# Mutating a nanobody against a DUF3969 family protein

Our target was a DUF3969 family protein from Marininema halotolerans.

Target sequence: MKIEVNKKVEMEQLSLVICIGLLQAFKEGALTLEEIEQYFFSPYTAKKLEQIGLDKKITDIVWMGCELEDIASLIPGELNNEISSLINVSLKEIDKIKNKQLPDKLLR

Starting nanobody, numbered sequentially along the chain: QVQLVESGGGLVQAGGSLRLSCAASGSIASDFIAGWYRQAPGKQRELVAAITRFGRIFYADSVKGRFTLSRDNAKNTVYLQMNSLKPEDTAVYYCNVKDNRQYWGQGTQVTVSS

The two are predicted to dock like this:
């Protein structure tokens, strides 16, 4: 399966949707922390999105997701609050992007 | 190797203040994560305060408004300013620092007399 996104705004929207989906799946126990890190919350992904030129607010969400393992080890009582905060920030960033044209189909 | 040296502990009367320092010797990444933990006799070690690489600070509810954590990246040092100290703050305080490895200090005693 290949997913293709050519417009920067669509890349930003998709990245935020991926963040929300992975964070919610982790919160509900459907995915492990290692799995969401492998999918998206890694320095590799953050640097790749920076190279593409995505908005810093979005790449910061990815970087903050990279800290979840350290939060779990240092301050585990704050883990759920941090997950919820990242989801809320991601939703807020999606709201800022609203009123664009319909996105192109993702699958190729 | 990295060693952590805690200092600033001691005996203080209730309502008093202490400033703890934790200095990392050796080579450590400038974006280190750090925290202070404490352990009273017969109790489990508990978080007091922690700072992430983005500079976000978390406090235990029991110390909010009284303790202030700060980090000096140029000196590889973490500070815990403890104000309005209570007897229940009596414990050994441990510094924890992490970059790609985790380091623990030996601990510094804080005793708050009534």
């Amino acid at each position: 399966m290949k997913i293709e996104v050519n417009k920067k705004v669509e890349m930003e929207q998709l990245s935020l949707v991926i963040c929300i989906g992975l964070l919610q799946a982790f919160k509900e126990g459907a995915l492990t922390l290692e799995e969401i890190e492998q999918y998206f919350f890694s320095p590799y992904t953050a640097k790749k999105l920076e190279q593409i030129g995505l908005d810093k607010k979005i790449t910061d969400i990815v970087w903050m997701g990279c800290e979840l393992e350290d939060i779990a080890s240092l301050i585990p009582g704050e883990l759920n609050n941090e997950i919820s905060s990242l989801i809320n920030v991601s939703l807020k960033e999606i709201d800022k992007i609203k009123n664009k044209q319909l996105p192109d189909k993702l699958l190729r | 190797q990295v060693q952590l040296v805690e200092s600033g502990g001691g005996l203080v009367q209730a309502g008093g203040s202490l400033r703890l320092s934790c200095a990392a010797s050796g080579s450590i990444a400038s974006d280190f994560i750090a925290g202070w933990y404490r352990q009273a006799p017969g109790k489990q070690r508990e978080l007091v305060a922690a700072i992430t690489r983005f500079g976000r600070i978390f406090y235990a509810d029991s110390v909010k408004g009284r303790f202030t954590l700060s980090r000096d990246n140029a000196k590889n040092t973490v500070y815990l300013q403890m104000n309005s100290l209570k007897p229940e703050d009596t414990a050994v305080y441990y510094c924890n620092v992490k970059d790609n490895r985790q380091y623990w200090g030996q601990g510094t005693q804080v005793t708050v007399s009534s």

All structures and binding effects here are computed estimates, and none has been tested experimentally.

## CDR2 and the neighbouring CDR1

What T52F/F54Y did, basically, was greatly boost predicted binding. In the binder's CDR2, Thr52 had only grazed target Glu67, whereas Phe52 lay against Asp70, Ile71, Leu74 and Ile75. Tyr54 kept the old ring's contacts with target Trp63 and Glu67 and added Pro43 and Cys66. The backbone of binder residues 54 to 56 also gained hydrogen bonds to Glu67, although two framework contacts disappeared. Covering more hydrophobic surface probably helped, but we couldn't split the credit between the mutations. This became the working design.

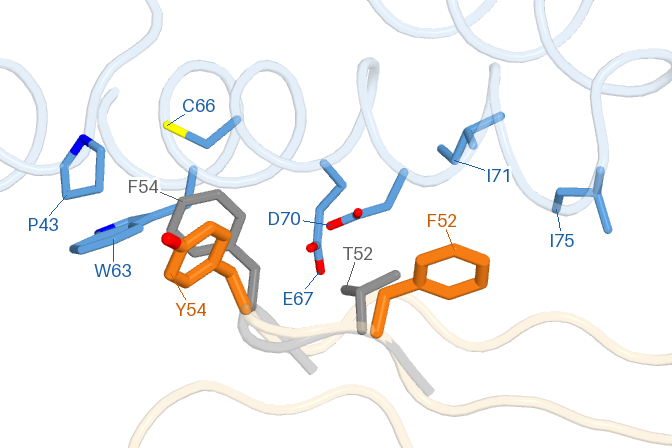
T52F/F54Y near target Trp63, Glu67, Ile71 and Ile75, with the old binder laid onto the new pose, old side chains gray, new ones orange and target residues blue. Only one of the repeated predictions is pictured each time, with dashes for its possible hydrogen bonds; the text counts only contacts that most of the models share.

So here was the deal with A34P: it was predicted to bind much worse, and we dropped it. Neither residue at this CDR1 position steadily touched the target, yet binder Phe52 lost target Ile75, and the backbone hydrogen bond of binder Arg53 moved from Glu67 to Asp70. Proline may have distorted the strand supporting the loops.

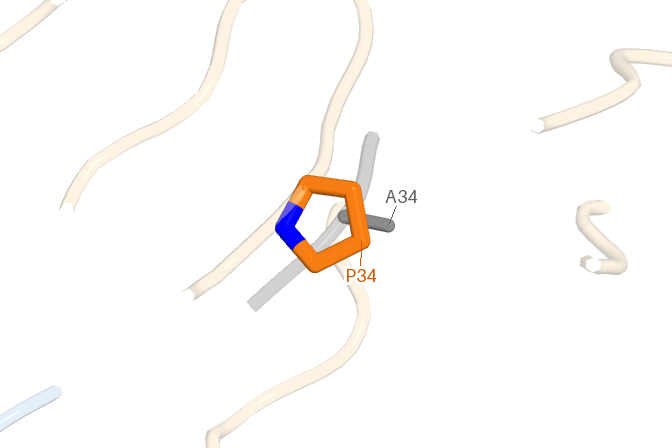
A34P, with no target residue close enough to draw.

The interface of F52A/Y54V was likely far weaker than the working design's, and no reliable pose emerged. Shrinking both binder rings presumably left too little to cover the target from Trp63 to Ile75. The rings stayed.

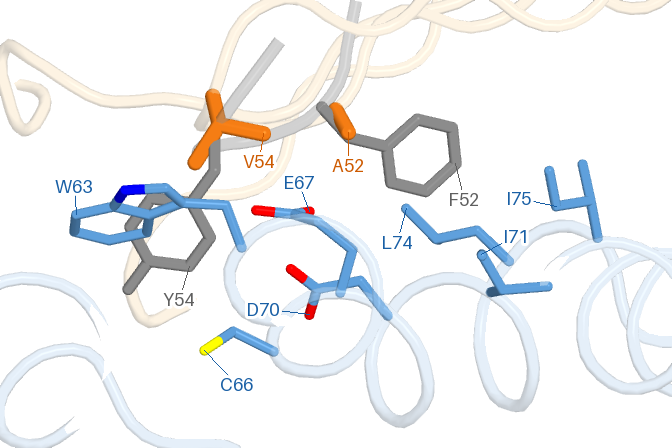
F52A/Y54V near target Trp63, Glu67, Ile71 and Leu74.

The D31P form of the binder was predicted to grip more tightly, and it became the working design. Contacts didn't explain this, since neither residue at this CDR1 position had a steady target partner. Proline might have stiffened the loop, or losing a negative charge might have suited this acidic target surface.

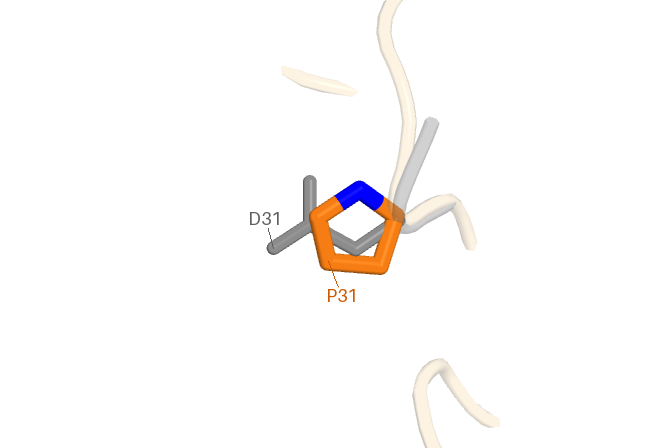
D31P, with no target residue near enough to show.

## The surface around target Leu74 and Ile75

Once F52H/F58L was introduced, the nanobody became a far weaker binder in the prediction and could not be placed with confidence. Both CDR2 phenylalanines had touched target Ile75, with Phe58 also reaching Glu78. Histidine is more polar and leucine has no ring, so either could have been responsible. We kept neither.

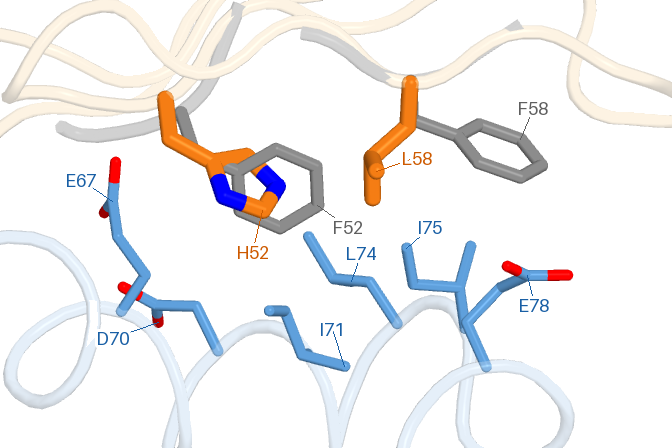
F52H/F58L laid onto the earlier design's pose, near target Ile71, Leu74, Ile75 and Glu78.

In the F58R mutant, the modelled interaction was greatly weakened. Binder Arg58 still touched target Ile75 and formed a salt bridge with Glu82, but it gave up Glu78, and binder Phe52 slipped off Ile75. An exposed charge pair apparently couldn't replace the ring, so Phe58 stayed.

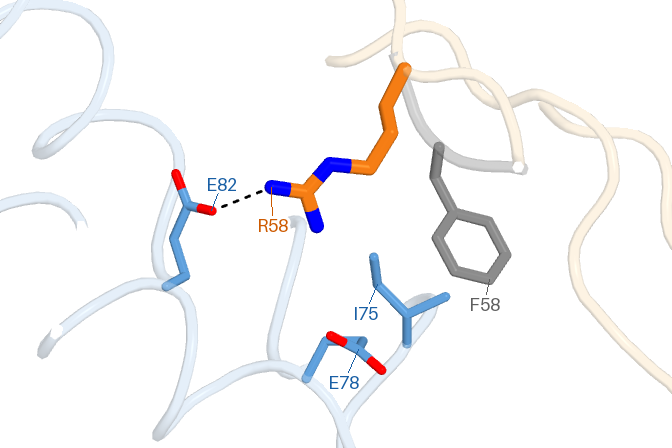
F58R beside target Ile75, Glu78 and Glu82.

What I33K did was reduce predicted binding. In CDR1, Ile33 had rested on target Asp70 and Leu74. Lysine kept both, adding a salt bridge to Glu69 and a hydrogen bond to Ser73. However, binder Arg56 lost its hold on Glu67, and Phe58 lost Glu78. The new polar contacts seemingly came at the expense of CDR2's fit, and we retained isoleucine.

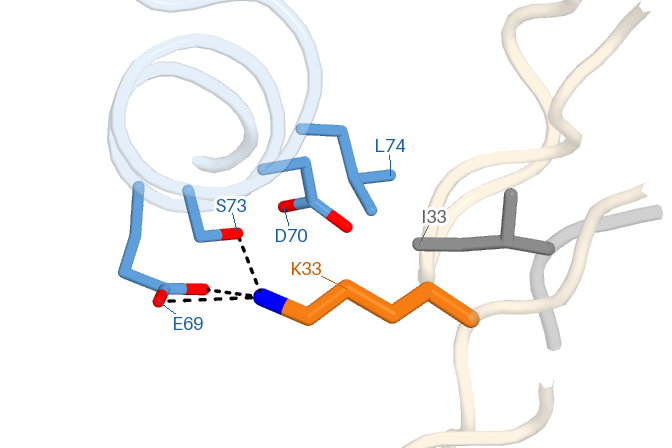
I33K beside target Glu69, Asp70, Ser73 and Leu74.

Here was the deal with F52Y: just one added hydroxyl, and the binder was expected to bind much worse. Tyr52 touched target Glu67, Asp70, Ile71 and Leu74 but missed Ile75, while binder Arg53's backbone bond again moved to Asp70. This largely hydrophobic spot probably had little room for a polar tip. Phe52 remained.

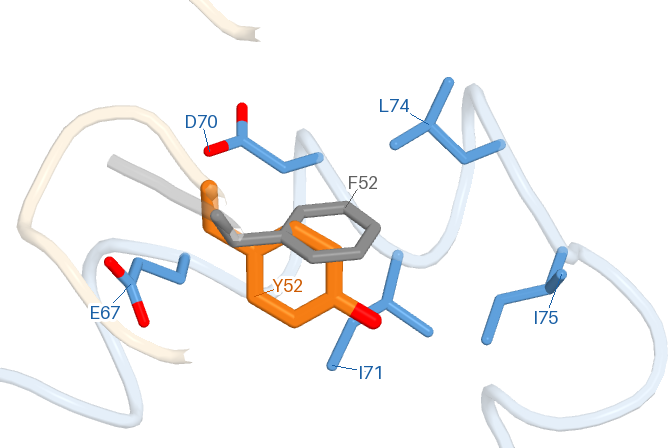
F52Y among target Glu67, Asp70, Ile71, Leu74 and Ile75.

With F58L alone, the interface was likely much poorer than the working design's. Leucine kept target Ile75 but no longer reached Glu78, and binder Phe52 lost Ile75 too. Being hydrophobic was apparently not enough at position 58, and we set this mutant aside.

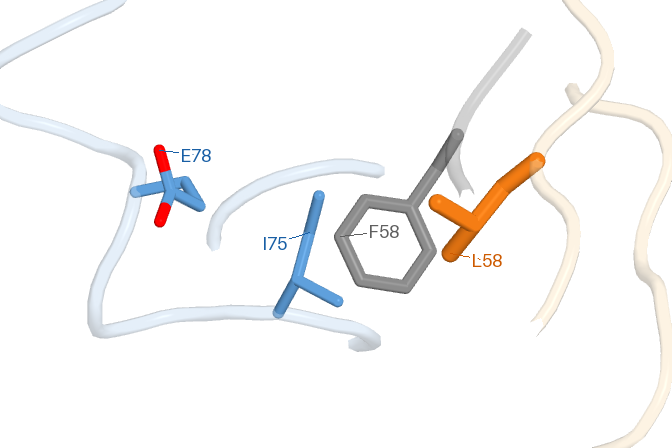
F58L beside target Ile75 and Glu78.

The I33V/F58P form gripped far less tightly in the model and was also dropped. Binder Val33 preserved the contacts with target Asp70 and Leu74, while Pro58 held Ile75 but lost Glu78. The other mutants at 58 made proline the likelier culprit, although valine was never tried alone.

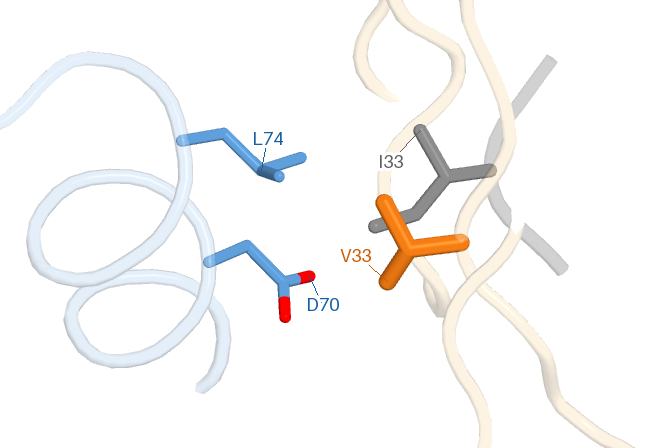
I33V beside target Asp70 and Leu74.

Once F52W/R53Q was introduced, predicted binding became far weaker, with no dependable pose. Tryptophan may have been too bulky for Phe52's place against target Ile71 and Leu74, and glutamine could not reproduce binder Arg53's salt bridge with target Asp70. We couldn't separate those effects, and neither mutation went forward.

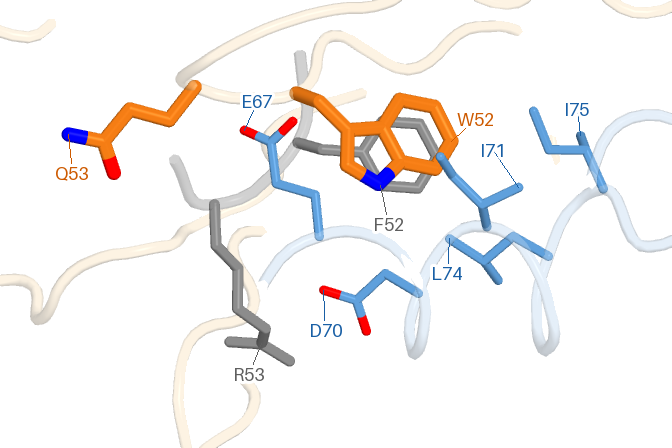
F52W/R53Q near target Glu67, Asp70, Ile71 and Leu74.

In the F58K mutant, the computed interaction was sharply weakened. Lysine touched target Ile75 but lost Glu78 and formed no salt bridge, despite the acids nearby. As with arginine, binder Phe52 came off Ile75, suggesting that the ring at 58 helped seat the whole loop. We kept it.

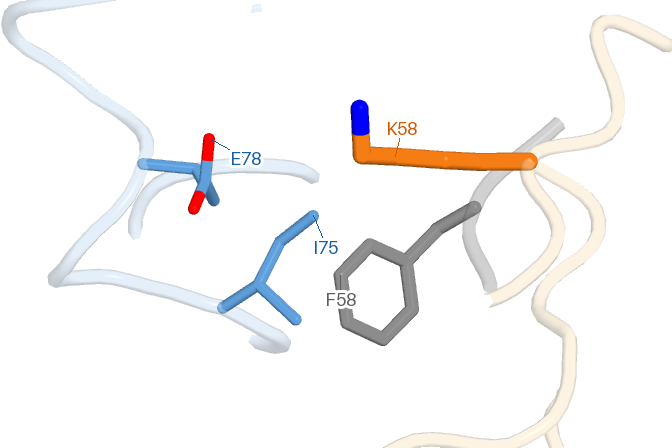
F58K beside target Ile75 and Glu78.

## From target Met64 and Glu82 across to Leu74

What R56W did, basically, was improve predicted binding. In CDR2, Arg56 had lain against target Met64 and Glu67 and formed a salt bridge with Glu82. Tryptophan gave up that charge pair but still touched all three, kept the backbone hydrogen bond to Glu67, and reached Ile71 and Ile75. Its broad ring probably buried enough hydrophobic surface to outweigh the loss. This became the working design.

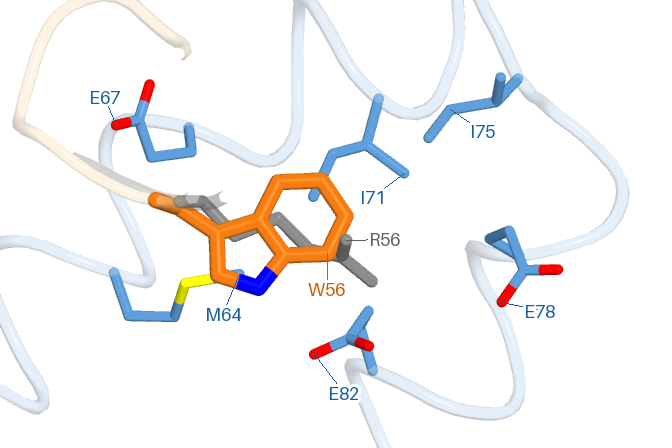
R56W among target Met64, Glu67, Ile71, Ile75 and Glu82.

So here was the deal with F58M: it was predicted to bind far worse, and we discarded it. Methionine kept target Ile75 and Glu78 and even added Ile71 and Glu82, but binder Trp56 lost Ile75. A flexible chain could touch more residues while apparently fitting less well than a flat ring.

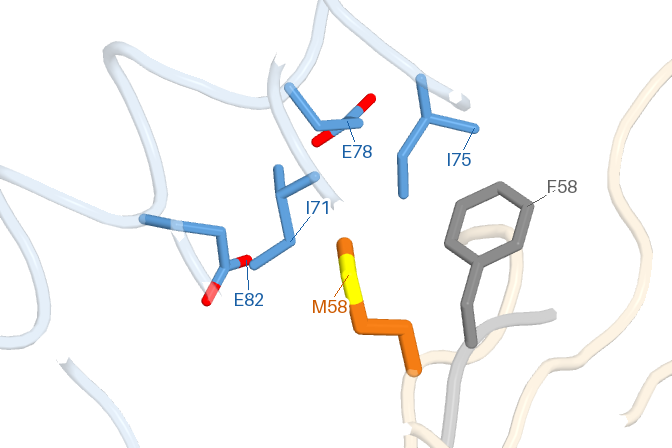
F58M among target Ile71, Ile75, Glu78 and Glu82.

The I33P interface was likely weaker than the working design's, so Ile33 stayed. Proline still touched target Asp70 and Leu74, and binder Lys98 and Gln102 even gained contacts there. Those contacts didn't account for the decline; proline may have strained the CDR1 backbone.

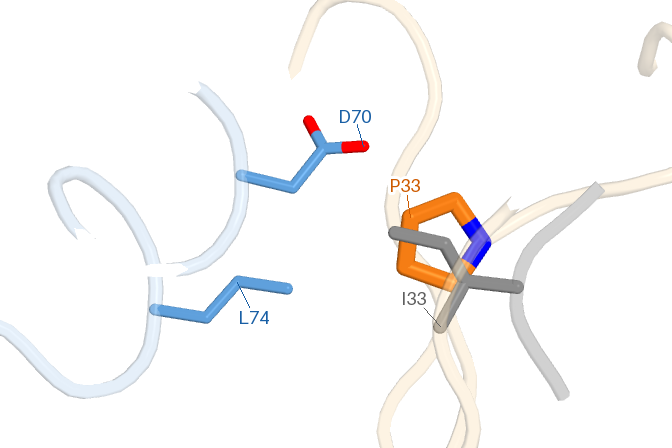
I33P beside target Asp70 and Leu74.

The F58L form, now with Trp56 alongside, was again predicted to grip far less tightly. Leucine traded target Ile75 and Glu78 for Ile71 and Glu82, while binder Trp56 lost Ile75 and Phe52 lost Leu74. The larger neighbour did not appear to make up for the missing ring, and Phe58 remained.

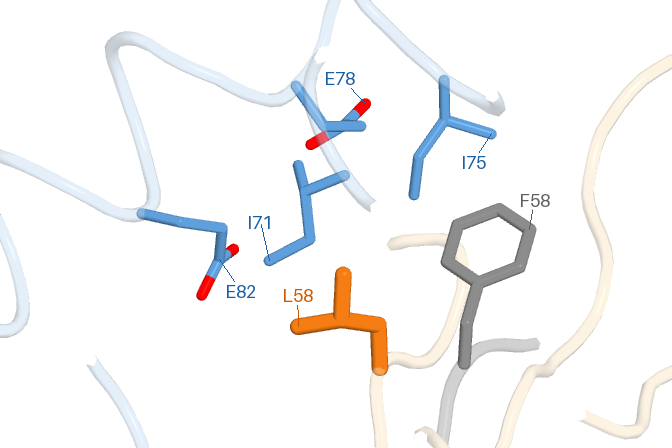
F58L among target Ile71, Ile75, Glu78 and Glu82.

## The whole interface

The best design carried D31P/T52F/F54Y/R56W. It had a confidently modelled interface and was predicted to bind far better than the starting nanobody.

Final sequence: QVQLVESGGGLVQAGGSLRLSCAASGSIASPFIAGWYRQAPGKQRELVAAIFRYGWIFYADSVKGRFTLSRDNAKNTVYLQMNSLKPEDTAVYYCNVKDNRQYWGQGTQVTVSS

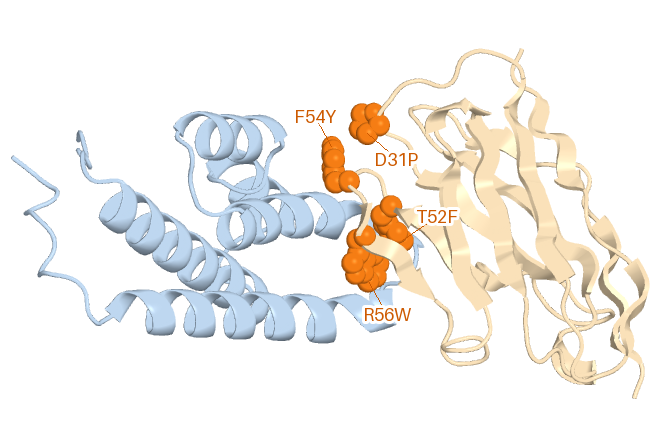
The final complex, with the target pale blue, the binder pale orange and the side chains changed by D31P/T52F/F54Y/R56W as orange spheres.

So what did this target want? The predictions favored aromatic CDR2 side chains spread over its helical surface: Phe52 on target Ile71, Leu74 and Ile75, Tyr54 by Pro43 and Trp63, Trp56 from Met64 to Ile75, and Phe58 on Ile75 and Glu78. The backbone of binder residues 53 to 56 hydrogen-bonded to target Glu67, and Arg53 paired with Asp70. In CDR1, the predictions preferred isoleucine at 33, against target Leu74, and proline at 31, away from the target.

They argued against proline at binder positions 33 and 34, a hydroxyl on the ring at 52, and every non-aromatic replacement tried at 58. Although the target was rich in acids, adding positive charges at 33 or 58 lowered predicted binding. The models favored well-fitted hydrophobic packing over extra salt bridges.